Q: What is the target, and where does the binder sit on it?

A: It is DNA polymerase subunit beta from Bacteroidota, possibly just one domain. The site spans helices, a strand and neighbouring loops. Every structure and effect here is computed, and none has been confirmed by experiment.

Q: Here is the target sequence: MTTKQNILATLKLHKPELLRFGVQNVGLFGSYSRNEQSSKSDIDLLIDFVPEKENFDNYMAVYDIFENIFKNEKIEVVTKNGLSPYIGPKILNEVMYV

And here is the starting binder, an antibody Fv: VH: EVTLKESGPALVKPTQTLTLTCTFSGFSLSTNKAMVGWIRQPPGKALEWLANIITPYNEYYNPSLKNRLTISKDTSKNQVVLTMTNMDPVDTATYYCARREYGSPPVWGQGTMVTVSS VL: DIQMTQSPSSLSASVGDRVTITCLASEDLDKYLAWYQQKPGKAPKLLIYAASNLASGVPSRFSGSGSGTDYTLTISSLQPEDFATYYCQQYSPTRFTFGGGTKVEIK

How do they meet?

A: H: and L: mark the binder's heavy and light chains, each numbered sequentially, and target residues have no prefix. CDR-H2 lies along the stretch from Glu76 to Ile87. CDR-H1, CDR-H3 and CDR-L1 gather around the helix bearing Phe56, Asp57 and Met60. Each variant is compared with its parent, the best design so far.

Q: What happens with H:Asn58 to Gln and H:Glu101 to Phe?

A: The variant ranks far worse. In the parent, H:Asn58 rests against Val78 and hydrogen-bonds to Thr79 and the backbones of Thr79 and Gly82, while H:Glu101 only grazes Phe56. The variant cannot be placed reliably on the target, so its contacts offer no explanation.

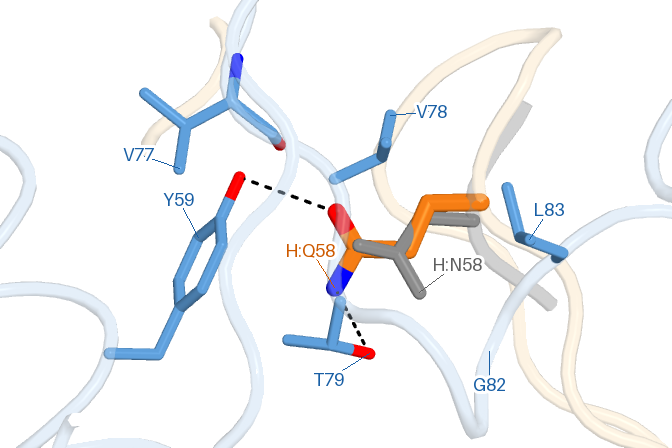
H:Asn58 to Gln near Val78, Thr79 and Gly82, with the old side chain gray, the new one orange and target residues blue. The close-ups each come from a single predicted structure, whose polar contacts are dashed; the text counts only contacts that most of the models share.

Q: And H:Tyr60 to Asn?

A: The predicted effect is strongly negative. The tyrosine hydrogen-bonds to Glu54 and Thr79 and lies against Gly82, whereas asparagine merely brushes Gly82, probably being too short to reach the others. A new hydrogen bond from H:Asn32 to Glu76 and a salt bridge from H:Lys33 to Glu67 do not compensate.

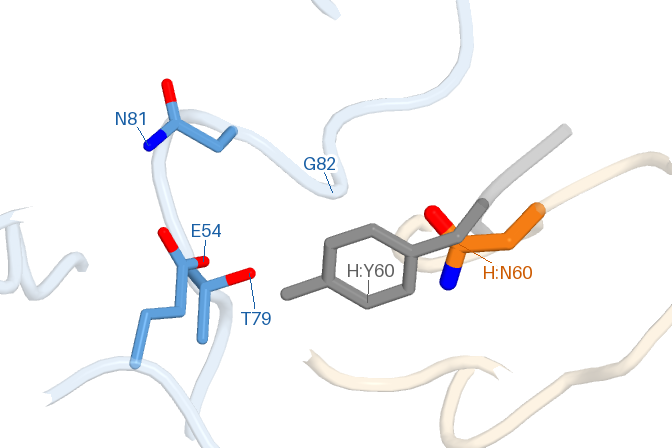
H:Tyr60 to Asn, beside Glu54, Thr79 and Gly82.

Q: What about H:Tyr57 to Phe with H:Arg100 to Ile?

A: The modelled interaction gets weaker. H:Phe57 still meets Val78 and Ile87, but loses the Glu76 contact and the backbone hydrogen bond with Ser84. Uncharged H:Ile100 gives up arginine's salt bridge with Asp57 and most of its contact with Phe56. Either mutation could be responsible.

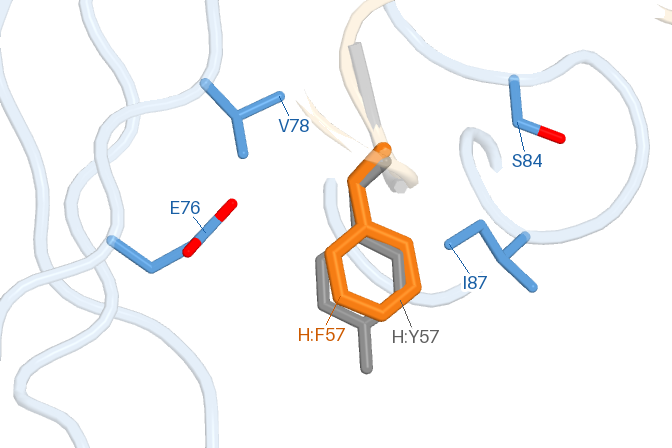
H:Tyr57 to Phe, with Glu76, Val78, Ser84 and Ile87.

Q: How do H:Ile54 to Val and H:Tyr57 to Leu fare?

A: They rank worse. The smaller valine keeps Tyr59 but loses Phe56, and leucine trades all of the tyrosine's partners for Phe29. Nearby, H:Asn58 stops packing against Thr79 and H:Tyr60 loses its bond to Glu54, suggesting that the loop shifts.

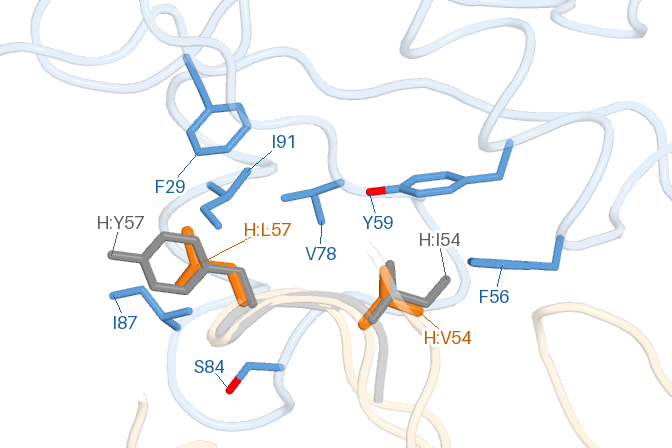
H:Ile54 to Val and H:Tyr57 to Leu, among Phe29, Phe56, Tyr59 and Ile87.

Q: What does L:Thr94 to Ile do?

A: It makes the design more likely to bind, by the model. Threonine only skims Glu54, Asn55 and Phe56. Isoleucine packs against Glu54 and Asn55, and its backbone hydrogen-bonds to that of Glu54, so the larger nonpolar side chain may help seat CDR-L3. H:Tyr60 also gains packing with Glu54, though H:Arg100 loses it with Phe56. This variant becomes the parent.

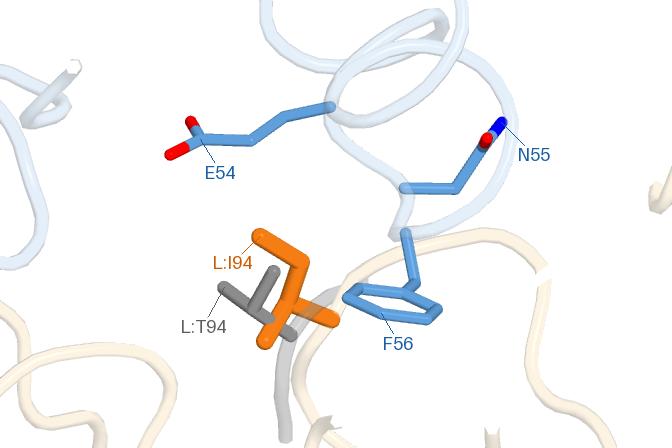
L:Thr94 to Ile, next to Glu54, Asn55 and Phe56.

Q: On that parent, what about H:Asn58 to Gln with H:Glu101 to Val?

A: The predicted effect is negative. Glutamine hydrogen-bonds to Tyr59 and Thr79 but lacks asparagine's bonds to the backbones of Thr79 and Gly82. H:Val101, like the glutamate, hardly reaches Phe56. Glutamine's extra carbon may misplace the amide, although neither mutation is isolated.

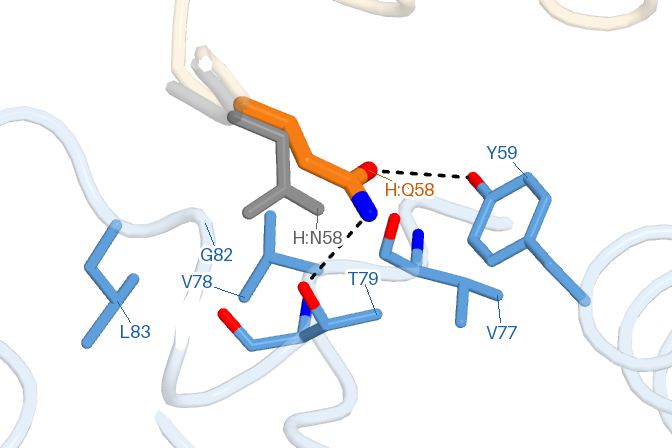
H:Asn58 to Gln, with Tyr59, Thr79 and Gly82.

Q: And H:Asn58 to Gly with L:Tyr32 to Trp?

A: By the model, this variant is far less likely to bind. Glycine removes the amide that engages Thr79 and Gly82, and tryptophan replaces a tyrosine that touches Asn55 and hydrogen-bonds to Asp57. Both could matter, but no dependable arrangement of the complex emerges to show how.

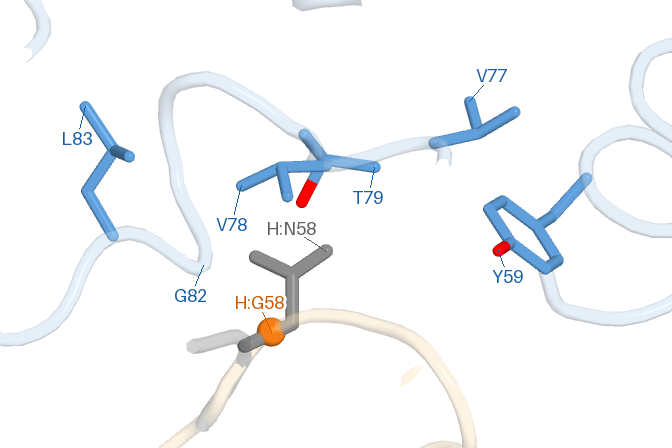
H:Asn58 to Gly, near Val78, Thr79 and Gly82.

Q: What follows from H:Met35 to Leu and L:Ser92 to Gly?

A: The modelled interaction gets stronger, and both are carried forward. Leucine sits against Phe56 as methionine does. Serine has only glancing contacts, whereas L:Gly92 forms a main-chain hydrogen bond with Phe56, perhaps because glycine lets the loop approach more closely. H:Arg100 regains Phe56 and the H:Gly103 backbone bonds to Asp57, while L:Tyr32 loses Asn55 and L:Ile94 its backbone bond with Glu54. The credit belongs to the pair.

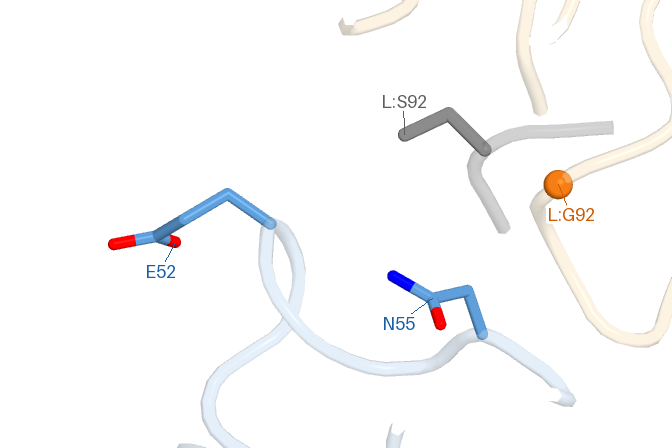
L:Ser92 to Gly, beside Glu52 and Asn55.

Q: How about H:Tyr102 to Phe?

A: The ranking is essentially unchanged, and the parent keeps tyrosine. Either ring lies against Asp57 and Met60, so the hydroxyl appears to add little here.

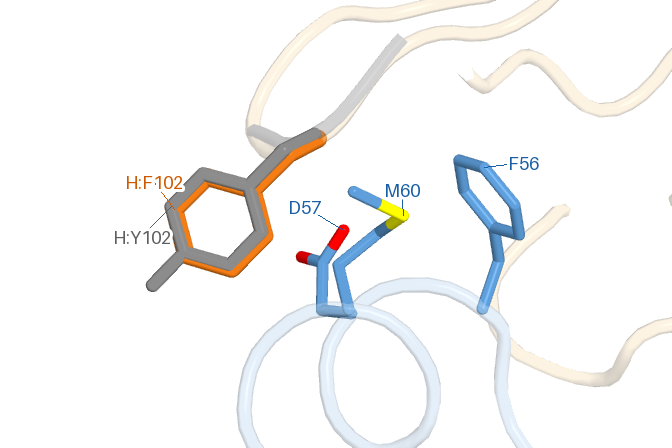
H:Tyr102 to Phe, with Phe56, Asp57 and Met60.

Q: What of H:Glu59 to Met with L:Pro93 to Leu?

A: This pair ranks better and joins the parent. Methionine keeps glutamate's backbone bond with Gly82 and its contact with Ser84. Leucine, like proline, touches the target only lightly, now also at Pro51 and Glu52. The neighbouring L:Ile94 recovers its backbone bond with Glu54, possibly because replacing proline frees the loop. The mutated residues' own contacts explain little.

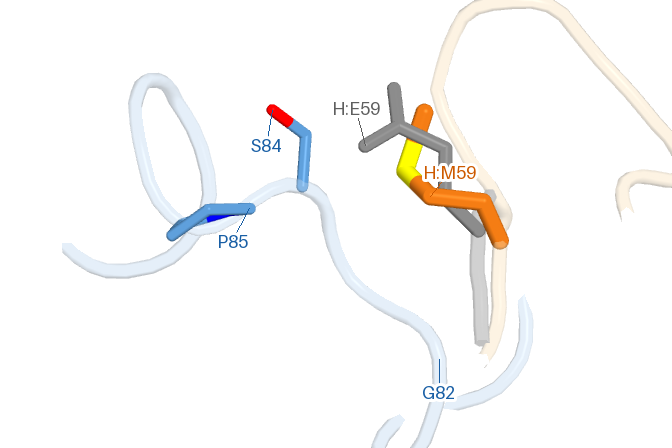
H:Glu59 to Met, near Gly82, Ser84 and Pro85.

Q: And H:Leu35 to Val with H:Met59 to Ile?

A: The modelled interaction gets much weaker. Valine still meets Phe56. Isoleucine keeps the backbone bond with Gly82 but loses Ser84, and H:Asn58 loses its own bond to Gly82. A side chain that branches close to the backbone may fit poorly at H:59, though the valine could contribute.

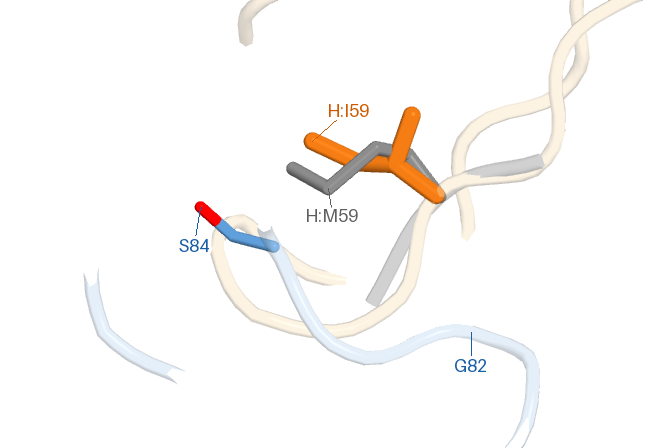
H:Met59 to Ile, beside Gly82 and Ser84.

Q: What happens with H:Ile54 to Trp and H:Tyr57 to His?

A: The design is less likely to bind, by the model. Histidine preserves the contacts with Ser84 and Ile87. Tryptophan adds Asn55 and Thr79 to isoleucine's Phe56 and Tyr59, and H:Lys33 gains a salt bridge with Asp64. However, H:Asn58 loses its bond to Gly82, and Phe56 loses both its packing with H:Arg100 and its bond with L:Gly92. The bulky ring may push its neighbours out of place.

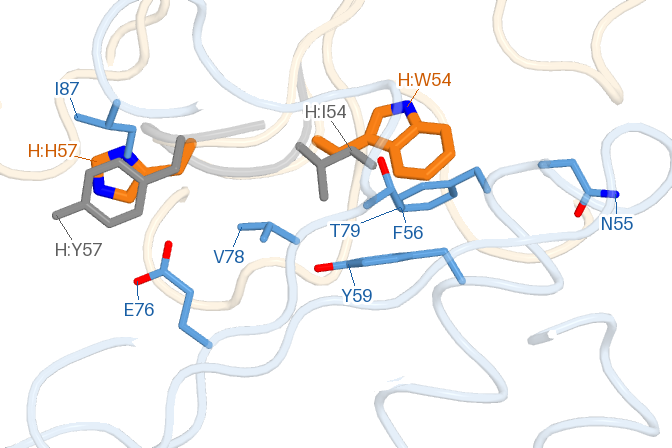
H:Ile54 to Trp and H:Tyr57 to His, among Phe56, Tyr59, Thr79 and Ile87.

Q: How do H:Leu35 to Phe and H:Tyr60 to Phe compare with the parent?

A: They rank far worse. H:Phe60 stays against Asn81 and Gly82, but without a hydroxyl it cannot hydrogen-bond to Glu54 or Thr79. H:Phe35 still meets Phe56, while H:Ile54 loses that contact and L:Ile94 lets go of Glu54. The missing hydroxyl is a plausible cause, as is crowding around Phe56.

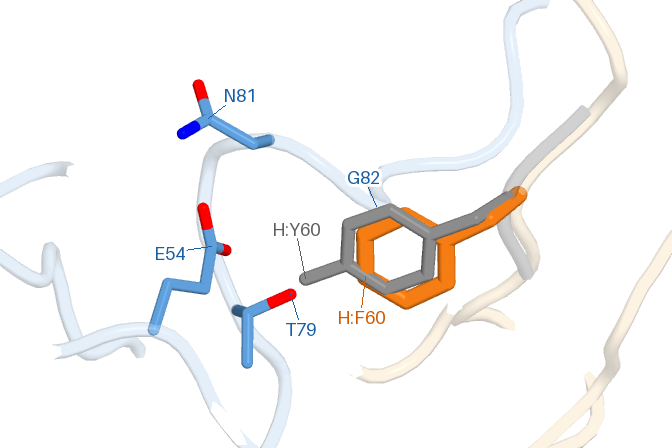
H:Tyr60 to Phe, with Glu54, Thr79, Asn81 and Gly82.

Q: What about L:Leu93 to Gly and L:Arg95 to Pro?

A: Their predicted effect is negative. Glycine retains only a faint contact with Glu54, and proline loses arginine's light touch on Asn81. Between them, L:Ile94 loses its bond and packing with Glu54, while in the heavy chain H:Gly103 loses its bond to Asp57. These flanking positions probably act through the shape of CDR-L3.

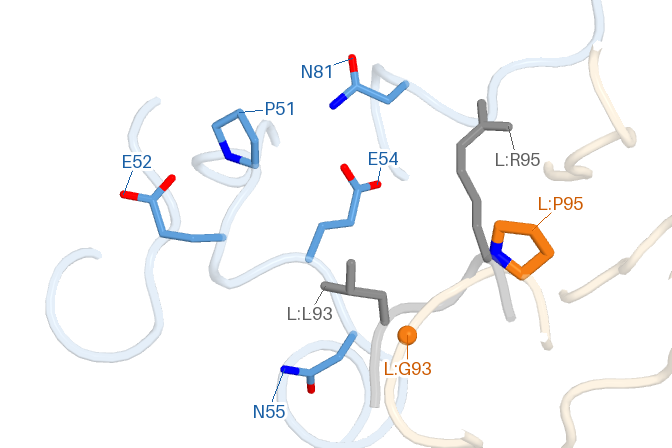
L:Leu93 to Gly and L:Arg95 to Pro, near Glu52, Glu54 and Asn81.

Q: And H:Tyr57 to Arg with H:Tyr102 to Val?

A: That variant ranks worse. Arginine forms salt bridges with Asp44 and Glu76 and touches Phe29 and Ile87, but lacks the backbone bond with Ser84. Valine keeps Met60 and exchanges Asp57 for Phe56. H:Lys33 swaps its Glu67 salt bridge for a hydrogen bond to Tyr63. The new charge pairs apparently do not outweigh the losses.

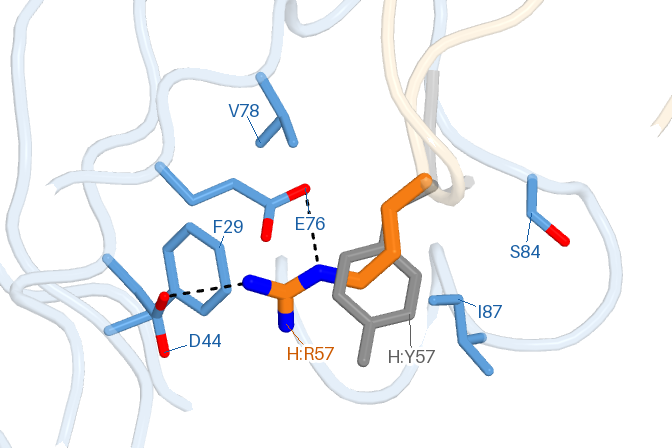
H:Tyr57 to Arg, among Phe29, Asp44, Glu76 and Ile87.

Q: What do H:Met59 to Thr and H:Tyr60 to His do?

A: They leave the design much less likely to bind, by the model. Threonine loses Ser84 and the backbone bond with Gly82, and histidine keeps only Gly82 of the tyrosine's partners. H:Tyr57 loses its Ser84 bond, and H:Asn58 its packing and backbone bond with Thr79. CDR-H2 seems to loosen broadly, despite new contacts from H:Asn32 to Tyr63 and H:Lys33 to Asp64.

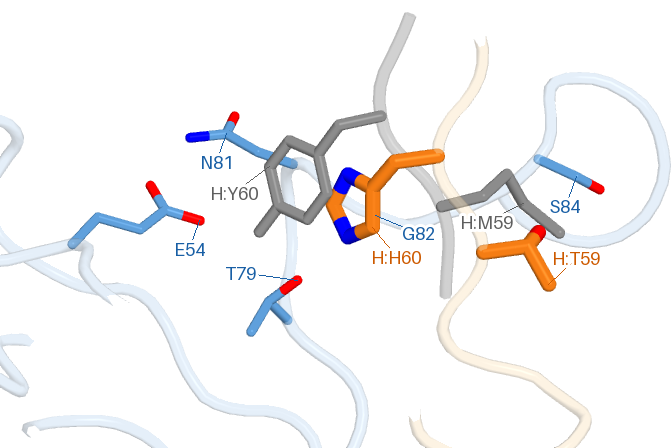
H:Met59 to Thr and H:Tyr60 to His, with Glu54, Thr79, Gly82 and Ser84.

Q: Which design comes out best overall?

A: The one combining L:Thr94 to Ile, H:Met35 to Leu, L:Ser92 to Gly, H:Glu59 to Met and L:Pro93 to Leu. It ranks far better than the start, and its interface is predicted with confidence.

Its sequence is: VH: EVTLKESGPALVKPTQTLTLTCTFSGFSLSTNKALVGWIRQPPGKALEWLANIITPYNMYYNPSLKNRLTISKDTSKNQVVLTMTNMDPVDTATYYCARREYGSPPVWGQGTMVTVSS VL: DIQMTQSPSSLSASVGDRVTITCLASEDLDKYLAWYQQKPGKAPKLLIYAASNLASGVPSRFSGSGSGTDYTLTISSLQPEDFATYYCQQYGLIRFTFGGGTKVEIK

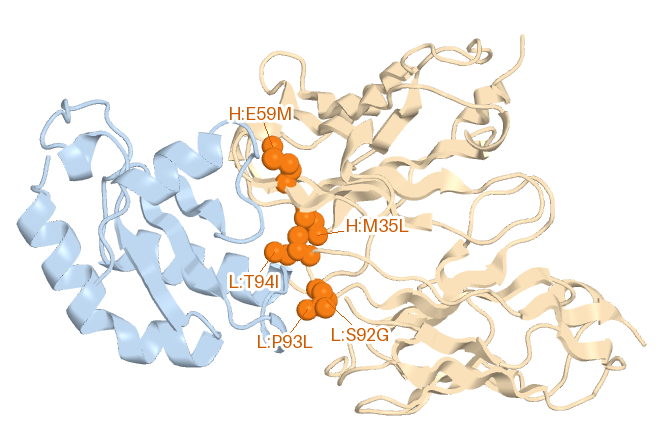
The final complex, with the target pale blue, the binder pale orange and side chains that differ from the start as orange spheres.

Q: So what does this target want from a binder?

A: The predictions favor a CDR-H2 that hydrogen-bonds along the target from Thr79 to Ser84. That means a short amide at H:58, tyrosine at H:60 to bridge Glu54 and Thr79, tyrosine at H:57 against Ile87, and a long side chain such as methionine at H:59.

Around Phe56, they favor medium aliphatic residues at H:35 and H:54. H:Arg100 and L:Tyr32 give Asp57 polar partners, H:Lys33 pairs with Glu67, and either tyrosine or phenylalanine at H:102 covers Met60. In CDR-L3, glycine, leucine and isoleucine at L:92 to L:94 go with backbone bonds to Phe56 and Glu54.

They disfavor replacing H:Asn58 or H:Tyr60, branching near the backbone at H:59, shrinking or greatly enlarging H:Ile54, and flanking L:Ile94 with L:Gly93 and L:Pro95. Most of these preferences come from paired mutations, so they are less certain than those for H:Tyr60 and L:Ile94. Extra salt bridges seem a poor trade for the hydrogen bonds at the centre of the site.